# Editing an antibody against a DUF1987 protein

A lysine stood out on the helical face of this target, its charged tip and long hydrocarbon stem met in the starting model by aromatic side chains from both antibody chains. The target was a DUF1987 domain-containing protein from Crocinitomicaceae, and the binder was an antibody Fv. Every structure and every effect on binding described here came from computation, not experiment.

Target sequence: MENLVIKGSDKTPHFNMQPNGNISFGGVSMPEDAADFYFRIIDWISDYYRNPSTKTDITVSFKYLNSSSSSMIFKIFHCLNNLHITGKTRVKCYWYYEKSDEMMKNYIERVMTYAEDIDFKVYPTDNILDAQAS

Starting design: VH: EVQLVESGGGLVQPGGSLRLSCAASGFTISDYAMHWVRQAPGKGLEWVASIFTGAGSTSYADSVKGRFTISADTSKNTAYLQMNSLRAEDTAVYYCARAKQKEYHVPILLYWGQGTLVTVSS VL: DIQMTQSPSSLSASVGDRVTITCRASQSILNFLAWYQQKPGKAPKLLIYSFGILQSGVPSRFSGSRSGTDFTLTISSLQPEDFATYYCQQTWELPVTFGQGTKVEIK

Modelled complex:
Amino acid sequence: MENLVIKGSDKTPHFNMQPNGNISFGGVSMPEDAADFYFRIIDWISDYYRNPSTKTDITVSFKYLNSSSSSMIFKIFHCLNNLHITGKTRVKCYWYYEKSDEMMKNYIERVMTYAEDIDFKVYPTDNILDAQAS
Amino acid sequence: EVQLVESGGGLVQPGGSLRLSCAASGFTISDYAMHWVRQAPGKGLEWVASIFTGAGSTSYADSVKGRFTISADTSKNTAYLQMNSLRAEDTAVYYCARAKQKEYHVPILLYWGQGTLVTVSS
Amino acid sequence: DIQMTQSPSSLSASVGDRVTITCRASQSILNFLAWYQQKPGKAPKLLIYSFGILQSGVPSRFSGSRSGTDFTLTISSLQPEDFATYYCQQTWELPVTFGQGTKVEIK
């Protein structure tokens, strides 16, 4: 299967989805039709599920998520949690957020509660753009 | 043990009102999305409404919007369905159900009550 | 809204038979499908979620599969307790929608 690379904009997040298990996404998410935008990402994960890498490392760095995007992130983590449960891969998530962003912190906690089988490492940072630059 | 117990069903005339209750035990209802699903006699399942008190969000089937209101009292661990302007087609067994996962609004329905019958007849 | 179409509406089968039930979504829902079993006078019971993952406590004779927007529930060797009505449900988006049900009856 091929890499899925989506260039971000001021209103849509970036994605880099690699079959070797290196997955990263973040930025600003307020697409006009969140279901349409996120469908391709969730479809990619469904295909990855068939023959995943033995390790799946996910790096997340959202600056902002609107309500409809938040719903889609839950669907992504639903799929990733199920993938981890299969035992075919070990899923670990590294989530960066701006330390002053209490709403994002609370959202991350809700996702962690939902996807309880995934190993999360959560990193407050002074500037989310610096975390994305690496 | 997770249990859901519906109550408040009965016979009501068209245009009438009825309030259903779903008493939950074995979990805290603010942790999960709660749902009402109905089944007309001899018919299939129809989703009616959902509430997630953790995010303060509700949703309704088009067939009940403006007539039904879902709510919850977290201090009583109880969800409610207020049904107004009832019609004959609202006749059904009403099930309360809990989502499988915390914090999820589009449900996979793991726990179900035994249902309460609502009959709308003149 | 996403419509879920089940087939057949009913079937008659004997204990030990392999039974298959089909559910088709009106648009892609990826893996976001659940199956429920309902016996007369009882609430539905979750069997399968994410199209193919068995809920805890569900016997291994039940399985689910997907081909595009077509989903199949299979009972490999029908048991007396499996005579029931089965419903599919998409779990992709609101509004929540179910198939119309498939009644499995004793022959």

That lysine was the target's Lys75. Binder residues are labelled heavy or light throughout, and residues without either label belong to the target. Numbering runs sequentially along each chain and follows no antibody scheme. Each mutant was built on the best design so far and compared with it.

## 1. Heavy Y104F

Heavy Tyr104, in CDR-H3, lay against the target's Phe74 and Tyr114 and hydrogen-bonded to Lys75. The Y104F substitution, which removed its hydroxyl, was predicted to be roughly neutral for affinity and was not kept.

The phenylalanine made no lasting contact, while heavy Glu103 picked up Tyr114. Either the tyrosine contributed little or its neighbour made up the difference.

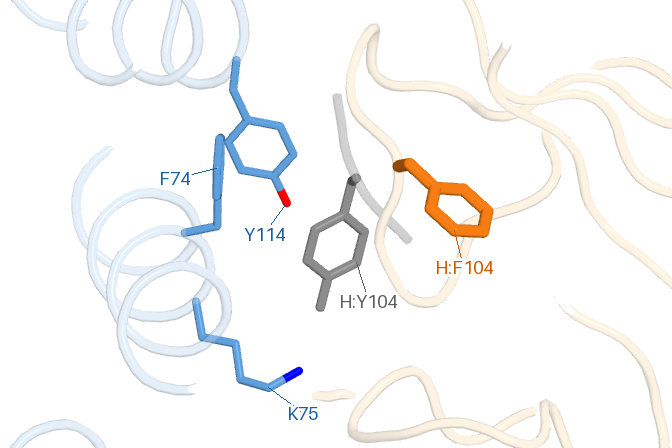
Heavy Y104F, with the old side chain in gray, the new one in orange, and target Phe74, Lys75 and Tyr114 in blue. Each close-up shows one of several predicted models, with close polar atoms joined by dashes; the description keeps to bonds found in a majority of the models.

## 2. Light S50N

Light Ser50, in CDR-L2, hydrogen-bonded to the target's His78 and Asn82. With S50N introduced, what we saw was far looser predicted binding, and the starting design stood.

The antibody could no longer be placed reliably on the target, so there were no new contacts to read. Asparagine can also form hydrogen bonds, but its amide may have needed more room than this spot offered.

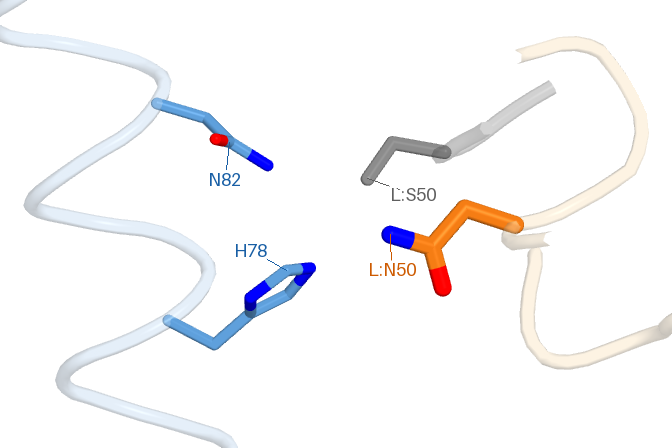
Light S50N beside target His78 and Asn82.

## 3. Light S50P

Proline next replaced the same serine, the partner of His78 and Asn82. By the model's reckoning, the S50P variant was a much weaker binder than the best design so far.

Its placement was also uncertain. Proline has no hydroxyl and restricts the backbone, so it may have cost both the polar contacts and the shape of the loop.

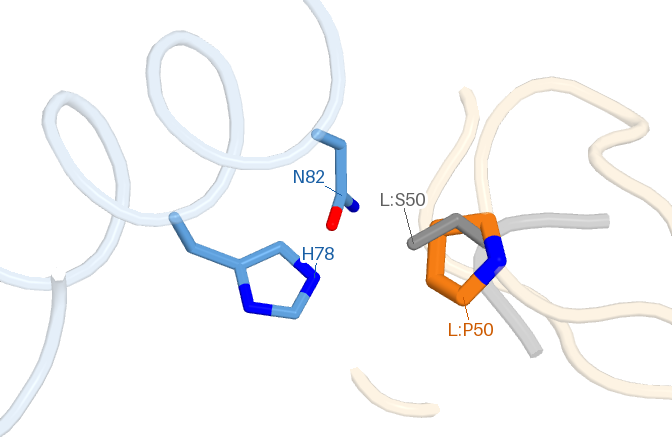
Light S50P with target His78 and Asn82.

## 4. Light F32L

Light Phe32, in CDR-L1, nestled among the target's Ile42, Lys75, His78 and Cys79. The computed binding verdict on F32L: greatly worsened.

No dependable arrangement of the complex emerged. Leucine is hydrophobic too, which suggests that this position needed the size and flat face of a ring to span the surrounding residues.

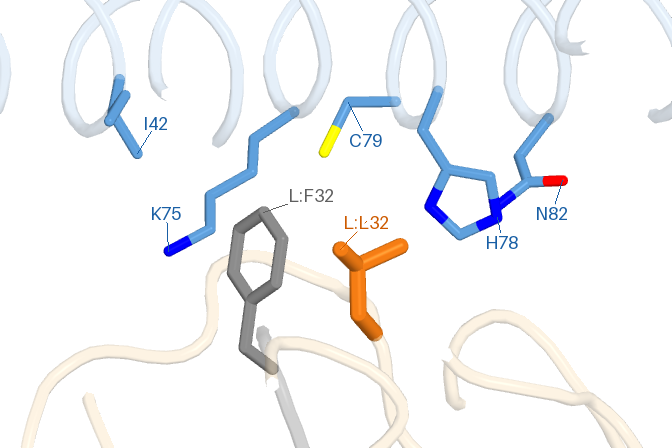
Light F32L among target Ile42, Lys75, His78, Cys79 and Asn82.

## 5. Heavy F52R/light E93D

Heavy Phe52, in CDR-H2, had no consistent contact with the target, and light Glu93, in CDR-L3, only grazed Lys75. The F52R/E93D pair reduced predicted affinity and was dropped.

Heavy Arg52 ended up near the target's Arg110, while light Asp93 found no partner. Tyr114 also exchanged its contact with heavy Tyr104 for one with heavy Glu103. Repulsion between the arginines was a plausible cause, though neither edit was tried alone.

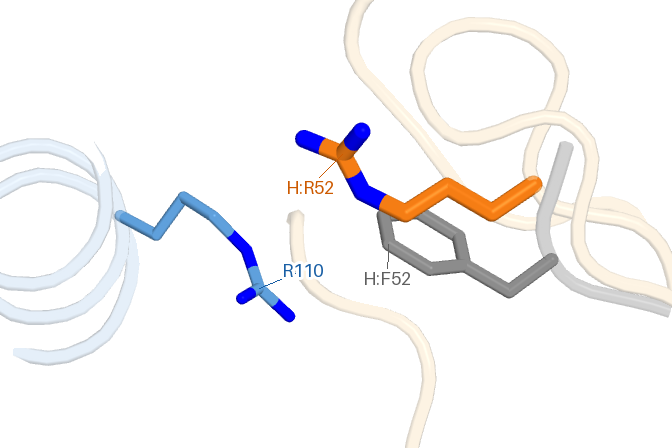
Heavy F52R and target Arg110.

## 6. Light S28F

Light Ser28, in CDR-L1, rested against the target's Phe39. Introducing S28F gave much looser binding in the model.

Two neighbouring rings can stack, but this mutant yielded no trustworthy structure in which to look for that. The bulk may have disturbed the way the loop met the target.

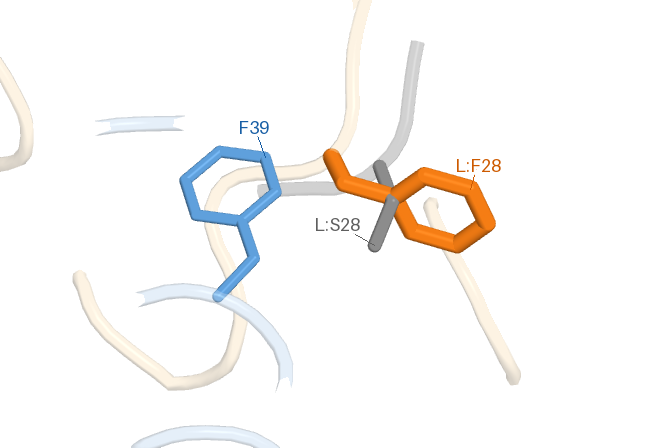
Light S28F near target Phe39.

## 7. Heavy E103L/light L30I

Heavy Glu103, in CDR-H3, touched the target's Phe74 and formed a salt bridge with Arg110. Light Leu30, in CDR-L1, covered Phe39, Ile42 and Asp43. As modelled, the E103L/L30I variant was a weaker binder than the best design so far.

Light Ile30 kept the same partners, although light Asn31 lost its hydrogen bond to Ser46. Heavy Leu103 still leaned on Arg110, but it left Phe74 and had no charge to offer. The missing salt bridge was a likely contributor, though the pairing left the blame unresolved.

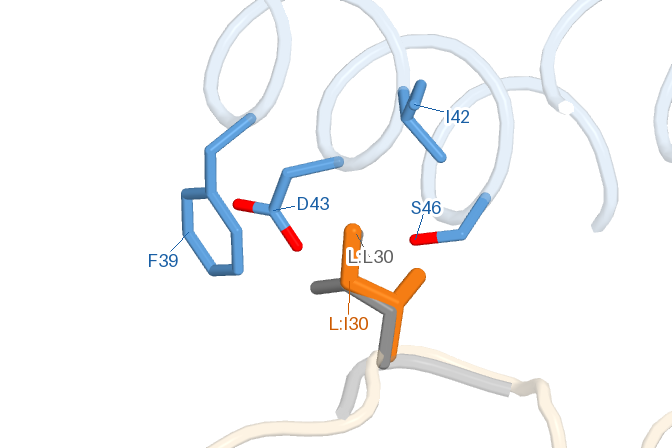
Light L30I with target Phe39, Ile42, Asp43 and Ser46.

## 8. Light S50T/I53T

Both edits fell in CDR-L2, where light Ser50 bonded to the target's His78 and Asn82 and light Ile53 lay against Asn82. The predicted verdict on S50T/I53T: binding sharply worsened, leaving the starting design in place.

The model could not settle on a bound position. Threonine keeps a hydroxyl but adds a methyl branch, so crowding at light position 50 would fit the earlier edits there. The loss of isoleucine's hydrophobic surface could also have mattered.

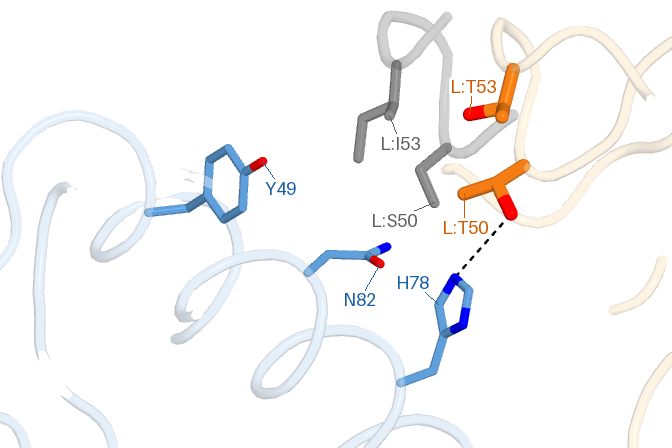
Light S50T/I53T facing target Tyr49, His78 and Asn82.

## 9. Light I29K/I53F

Light Ile29, in CDR-L1, had no stable hold on the target, and light Ile53 touched only Asn82. The I29K/I53F pair enhanced predicted affinity, and both edits were carried forward.

Light Lys29 formed a salt bridge with Asp36 and lay along Phe39, while light Phe53 reached the target's Tyr49 and Cys79 as well as Asn82. Lysine plausibly suited an acid next to a ring, and phenylalanine offered a broader surface, but this mutant could not divide the credit.

The surroundings shifted too. His78 gained a hydrogen bond with heavy Gln101 and a contact with light Tyr49, Phe39 traded light Ser28 and Leu30 for light Asn31, and heavy Lys102 slipped away from Thr113.

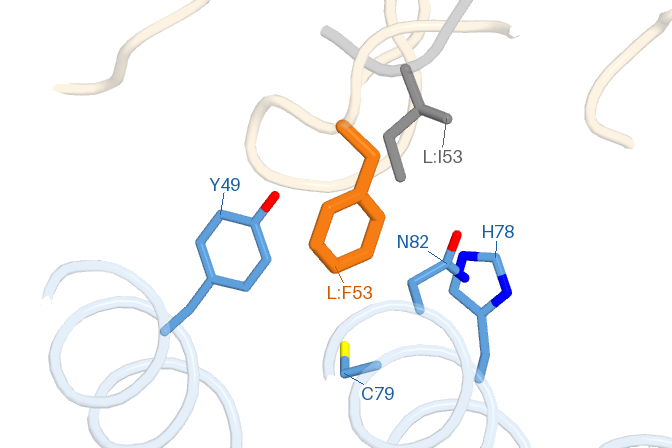
Light I53F with target Tyr49, His78, Cys79 and Asn82.

## 10. Light S50N

In the new background, light Ser50 hydrogen-bonded only to the target's His78. When S50N was introduced here, we saw far looser computed binding.

Once more the complex had no reliable structure. Getting the same result in two backgrounds strengthened the inference that this spot called for serine's small size and short reach.

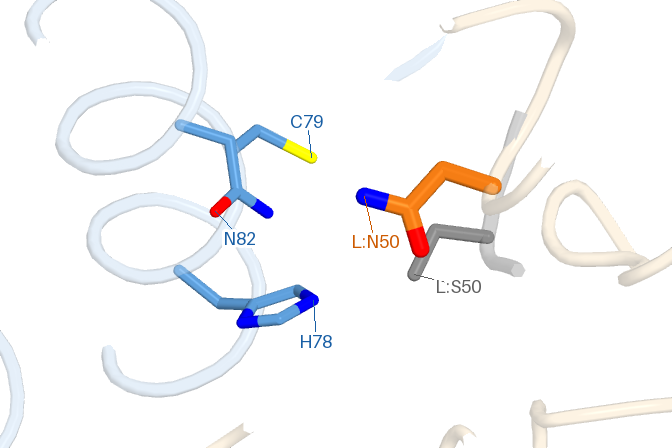
Light S50N alongside target His78, Cys79 and Asn82.

## 11. Heavy E103D

Heavy Glu103 now sat against the target's Phe74 and Tyr114 while pairing with Arg110, and E103D shortened it by one methylene. By the model's reckoning, this variant was a far stronger binder than the best design so far, and it took over that role.

Heavy Asp103 kept the same partners, salt bridge included, and the changes came around it. Heavy Gln101 hydrogen-bonded to the backbone of Tyr114, the backbone of heavy His105 bonded to Lys75, and heavy Val106 met His78. The light chain gave up some contacts, including that of light Phe53 with Cys79. The shorter acid probably let CDR-H3 settle more snugly without sacrificing the charge pair.

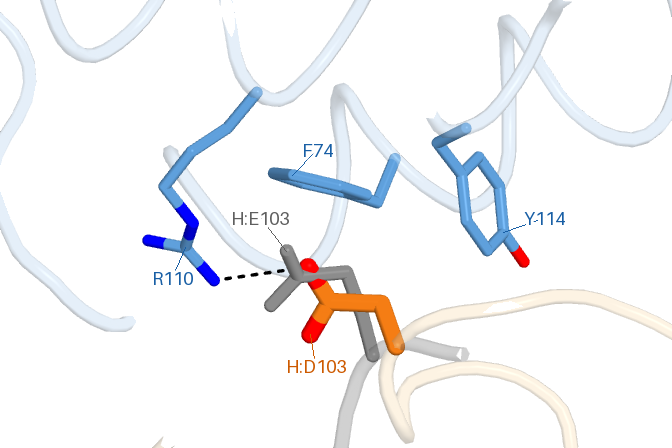
Heavy E103D with target Phe74, Arg110 and Tyr114.

## 12. Light F53I/W92D

Light Phe53 touched the target's Tyr49, Asn82 and Thr86. Light Trp92, in CDR-L3, pressed against Ile42 and Lys75 and bonded to that lysine through its backbone. The modelled binding verdict on F53I/W92D: much worsened.

Light Asp92 kept the backbone bond and added a salt bridge to Lys75, but the tryptophan's packing was gone. Light Ile53 fell short of Thr86, and heavy Asp103 lost its bridge to Arg110, although heavy Lys102 gained one to Glu116. The new charge pairs apparently could not make up for removing two aromatic side chains.

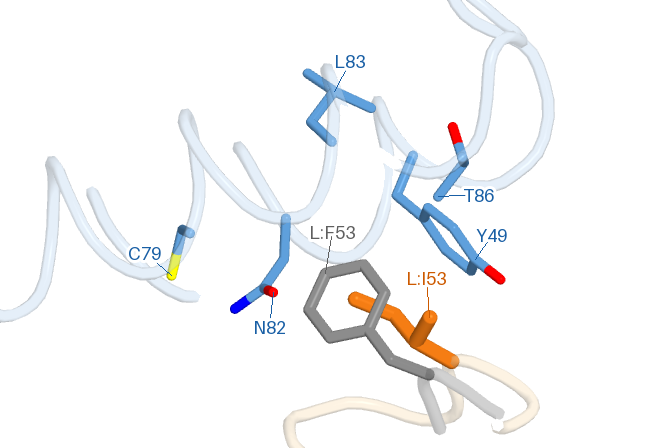
Light F53I near target Tyr49, Cys79, Asn82, Leu83 and Thr86.

## 13. Light S28F

By this point light Ser28 only brushed the target's Phe39. The S28F substitution greatly reduced predicted affinity.

The ring found no lasting partner. Elsewhere, light Tyr49 lost His78 and Asn82 and light Phe51 lost Ile42, while other contacts formed, including a bond from light Ser50 to Asn82. Together with mutant 6, this suggested that a bulky ring here unsettled the wider fit and earned nothing locally.

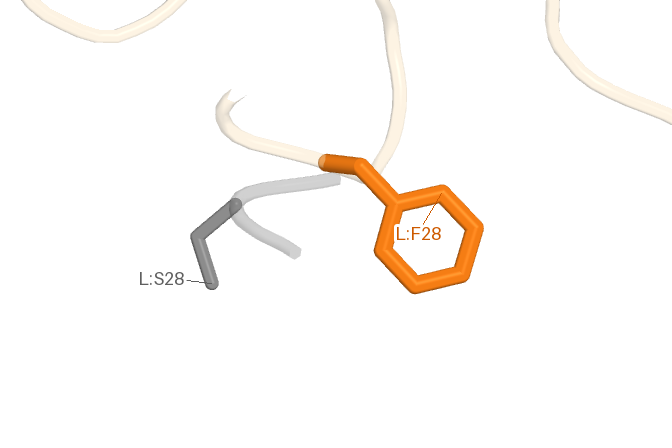
Light S28F, with no target residue close enough to be drawn.

## 14. Light K29L/F53H

Light Lys29 paired with the target's Asp36 and lay on Phe39, while light Phe53 spanned the target's Tyr49, Asn82 and Thr86. In the model, the K29L/F53H variant was a far weaker binder than the best design so far.

Light Leu29 disengaged. Light His53 hydrogen-bonded to the target's Tyr49 and stayed on Asn82 but missed Thr86, and His78 lost contacts with heavy Gln101 and light Tyr49. The broken salt bridge, the smaller and more polar ring, or both could have been responsible.

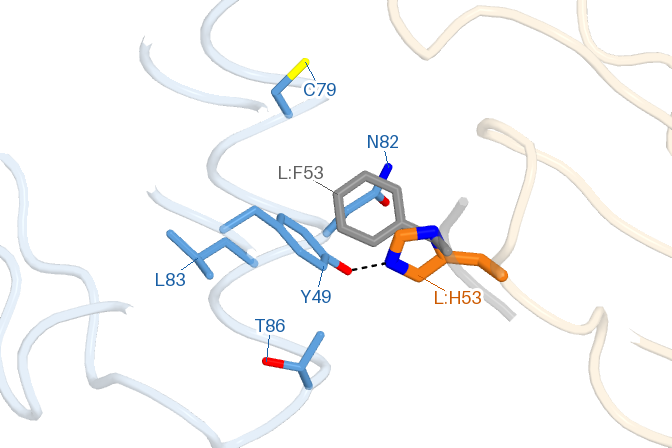
Light F53H with target Tyr49, Cys79, Asn82, Leu83 and Thr86.

## 15. Light N31L

Light Asn31, in CDR-L1, rested on the target's Phe39 and no longer had its original hydrogen bond to Ser46. With N31L introduced, what we saw was tighter predicted binding, and the edit was kept.

Light Leu31 held on to Phe39 and extended to Ile42 and Asp43. A hydrophobic side chain of similar size probably suited the Phe39 and Ile42 patch better than an amide with no bonding partner on the target.

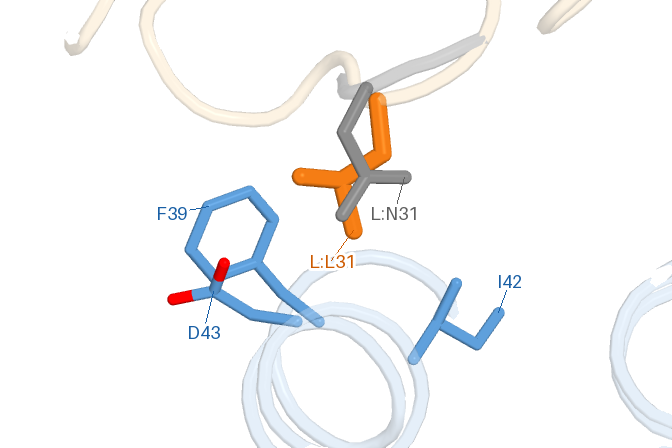
Light N31L beside target Phe39, Ile42 and Asp43.

## 16. Light K29I

This edit restored the original isoleucine in place of light Lys29, which touched the target's Phe39 and bridged to Asp36. The computed verdict on K29I: binding worsened, so the lysine stayed.

Light Ile29 made no sustained contact. Light Ser28 and Leu30 returned to Phe39, while light Leu31 lost Phe39, Ile42 and Asp43. This single edit isolated the lysine's value, and suggested that its salt bridge also held the loop where light Leu31 could reach the target.

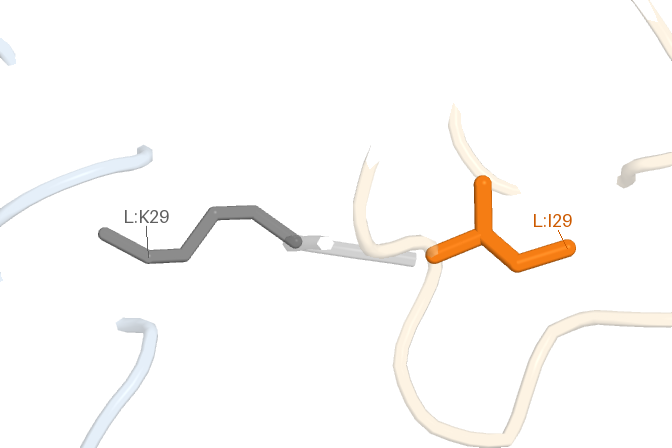
Light K29I, with the old binder laid onto the new pose and no target residue near enough to be drawn.

## 17. Heavy K102S/light L31V

Heavy Lys102, in CDR-H3, skimmed the target's Thr113 and Tyr114, and light Leu31 covered Phe39, Ile42 and Asp43. By the model's estimate, the K102S/L31V variant was a much weaker binder than the best design so far, and it was set aside.

Light Val31 kept the same partners, and heavy Ser102 had none. Light Trp92 gained Phe39, but the CDR-H3 contacts that had arrived with heavy E103D disappeared. A shift in that loop may have been the cost, though the contacts did not reveal which edit caused it.

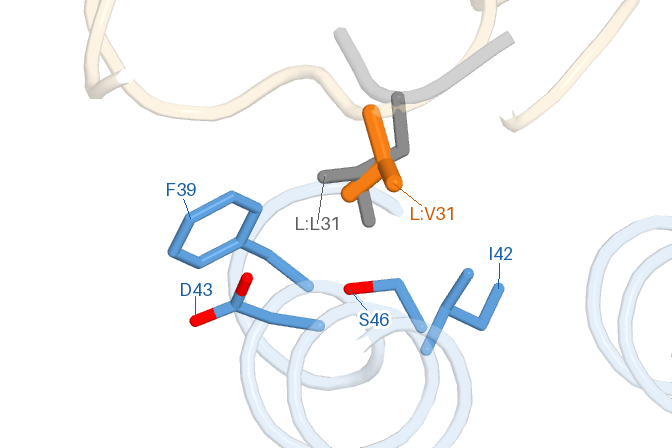
Light L31V with target Phe39, Ile42, Asp43 and Ser46.

## What this target wants from a binder

The overall best was mutant 15, carrying heavy E103D and light I29K/N31L/I53F. It was predicted to bind far better than the starting design, and its interface was modelled with confidence.

Final design: VH: EVQLVESGGGLVQPGGSLRLSCAASGFTISDYAMHWVRQAPGKGLEWVASIFTGAGSTSYADSVKGRFTISADTSKNTAYLQMNSLRAEDTAVYYCARAKQKDYHVPILLYWGQGTLVTVSS VL: DIQMTQSPSSLSASVGDRVTITCRASQSKLLFLAWYQQKPGKAPKLLIYSFGFLQSGVPSRFSGSRSGTDFTLTISSLQPEDFATYYCQQTWELPVTFGQGTKVEIK

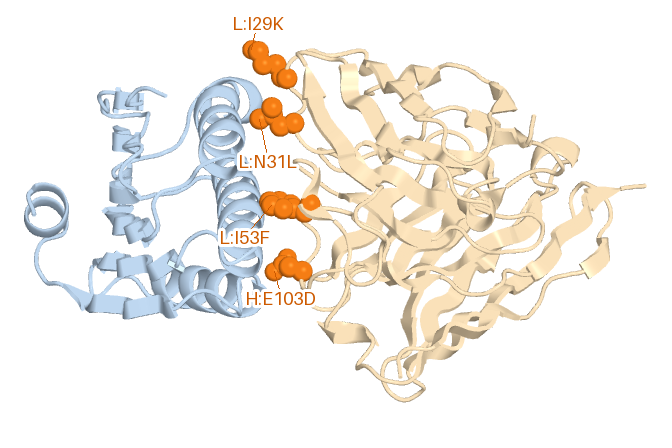
The whole final complex, with the target in pale blue, the binder in pale orange and the side chains that differ from the start as orange spheres.

At the centre of the site, the predictions favored aromatic side chains, with light Phe32 and Trp92 around the target's Ile42 and Lys75. Light Phe51 and Phe53 extended that cover to the target's Tyr49, while the small light Ser50 bonded to His78. Of these rings, only light Phe32 was tested by a single edit.

Toward the edges, they favored complementary charges of suitable length. A short acid at heavy position 103 paired with Arg110, with heavy Gln101, His105 and Val106 seated around it. A lysine at light position 29 reached Asp36, and a leucine at light position 31 covered the neighbouring Phe39 and Ile42.

The predictions went against every replacement tried for light Ser50, a bulky ring at light position 28 and a leucine at light position 32. Paired edits gave more tentative grounds to avoid putting a positive charge beside Arg110, removing the acid that faced it, or trading aromatic packing on Lys75 for a salt bridge.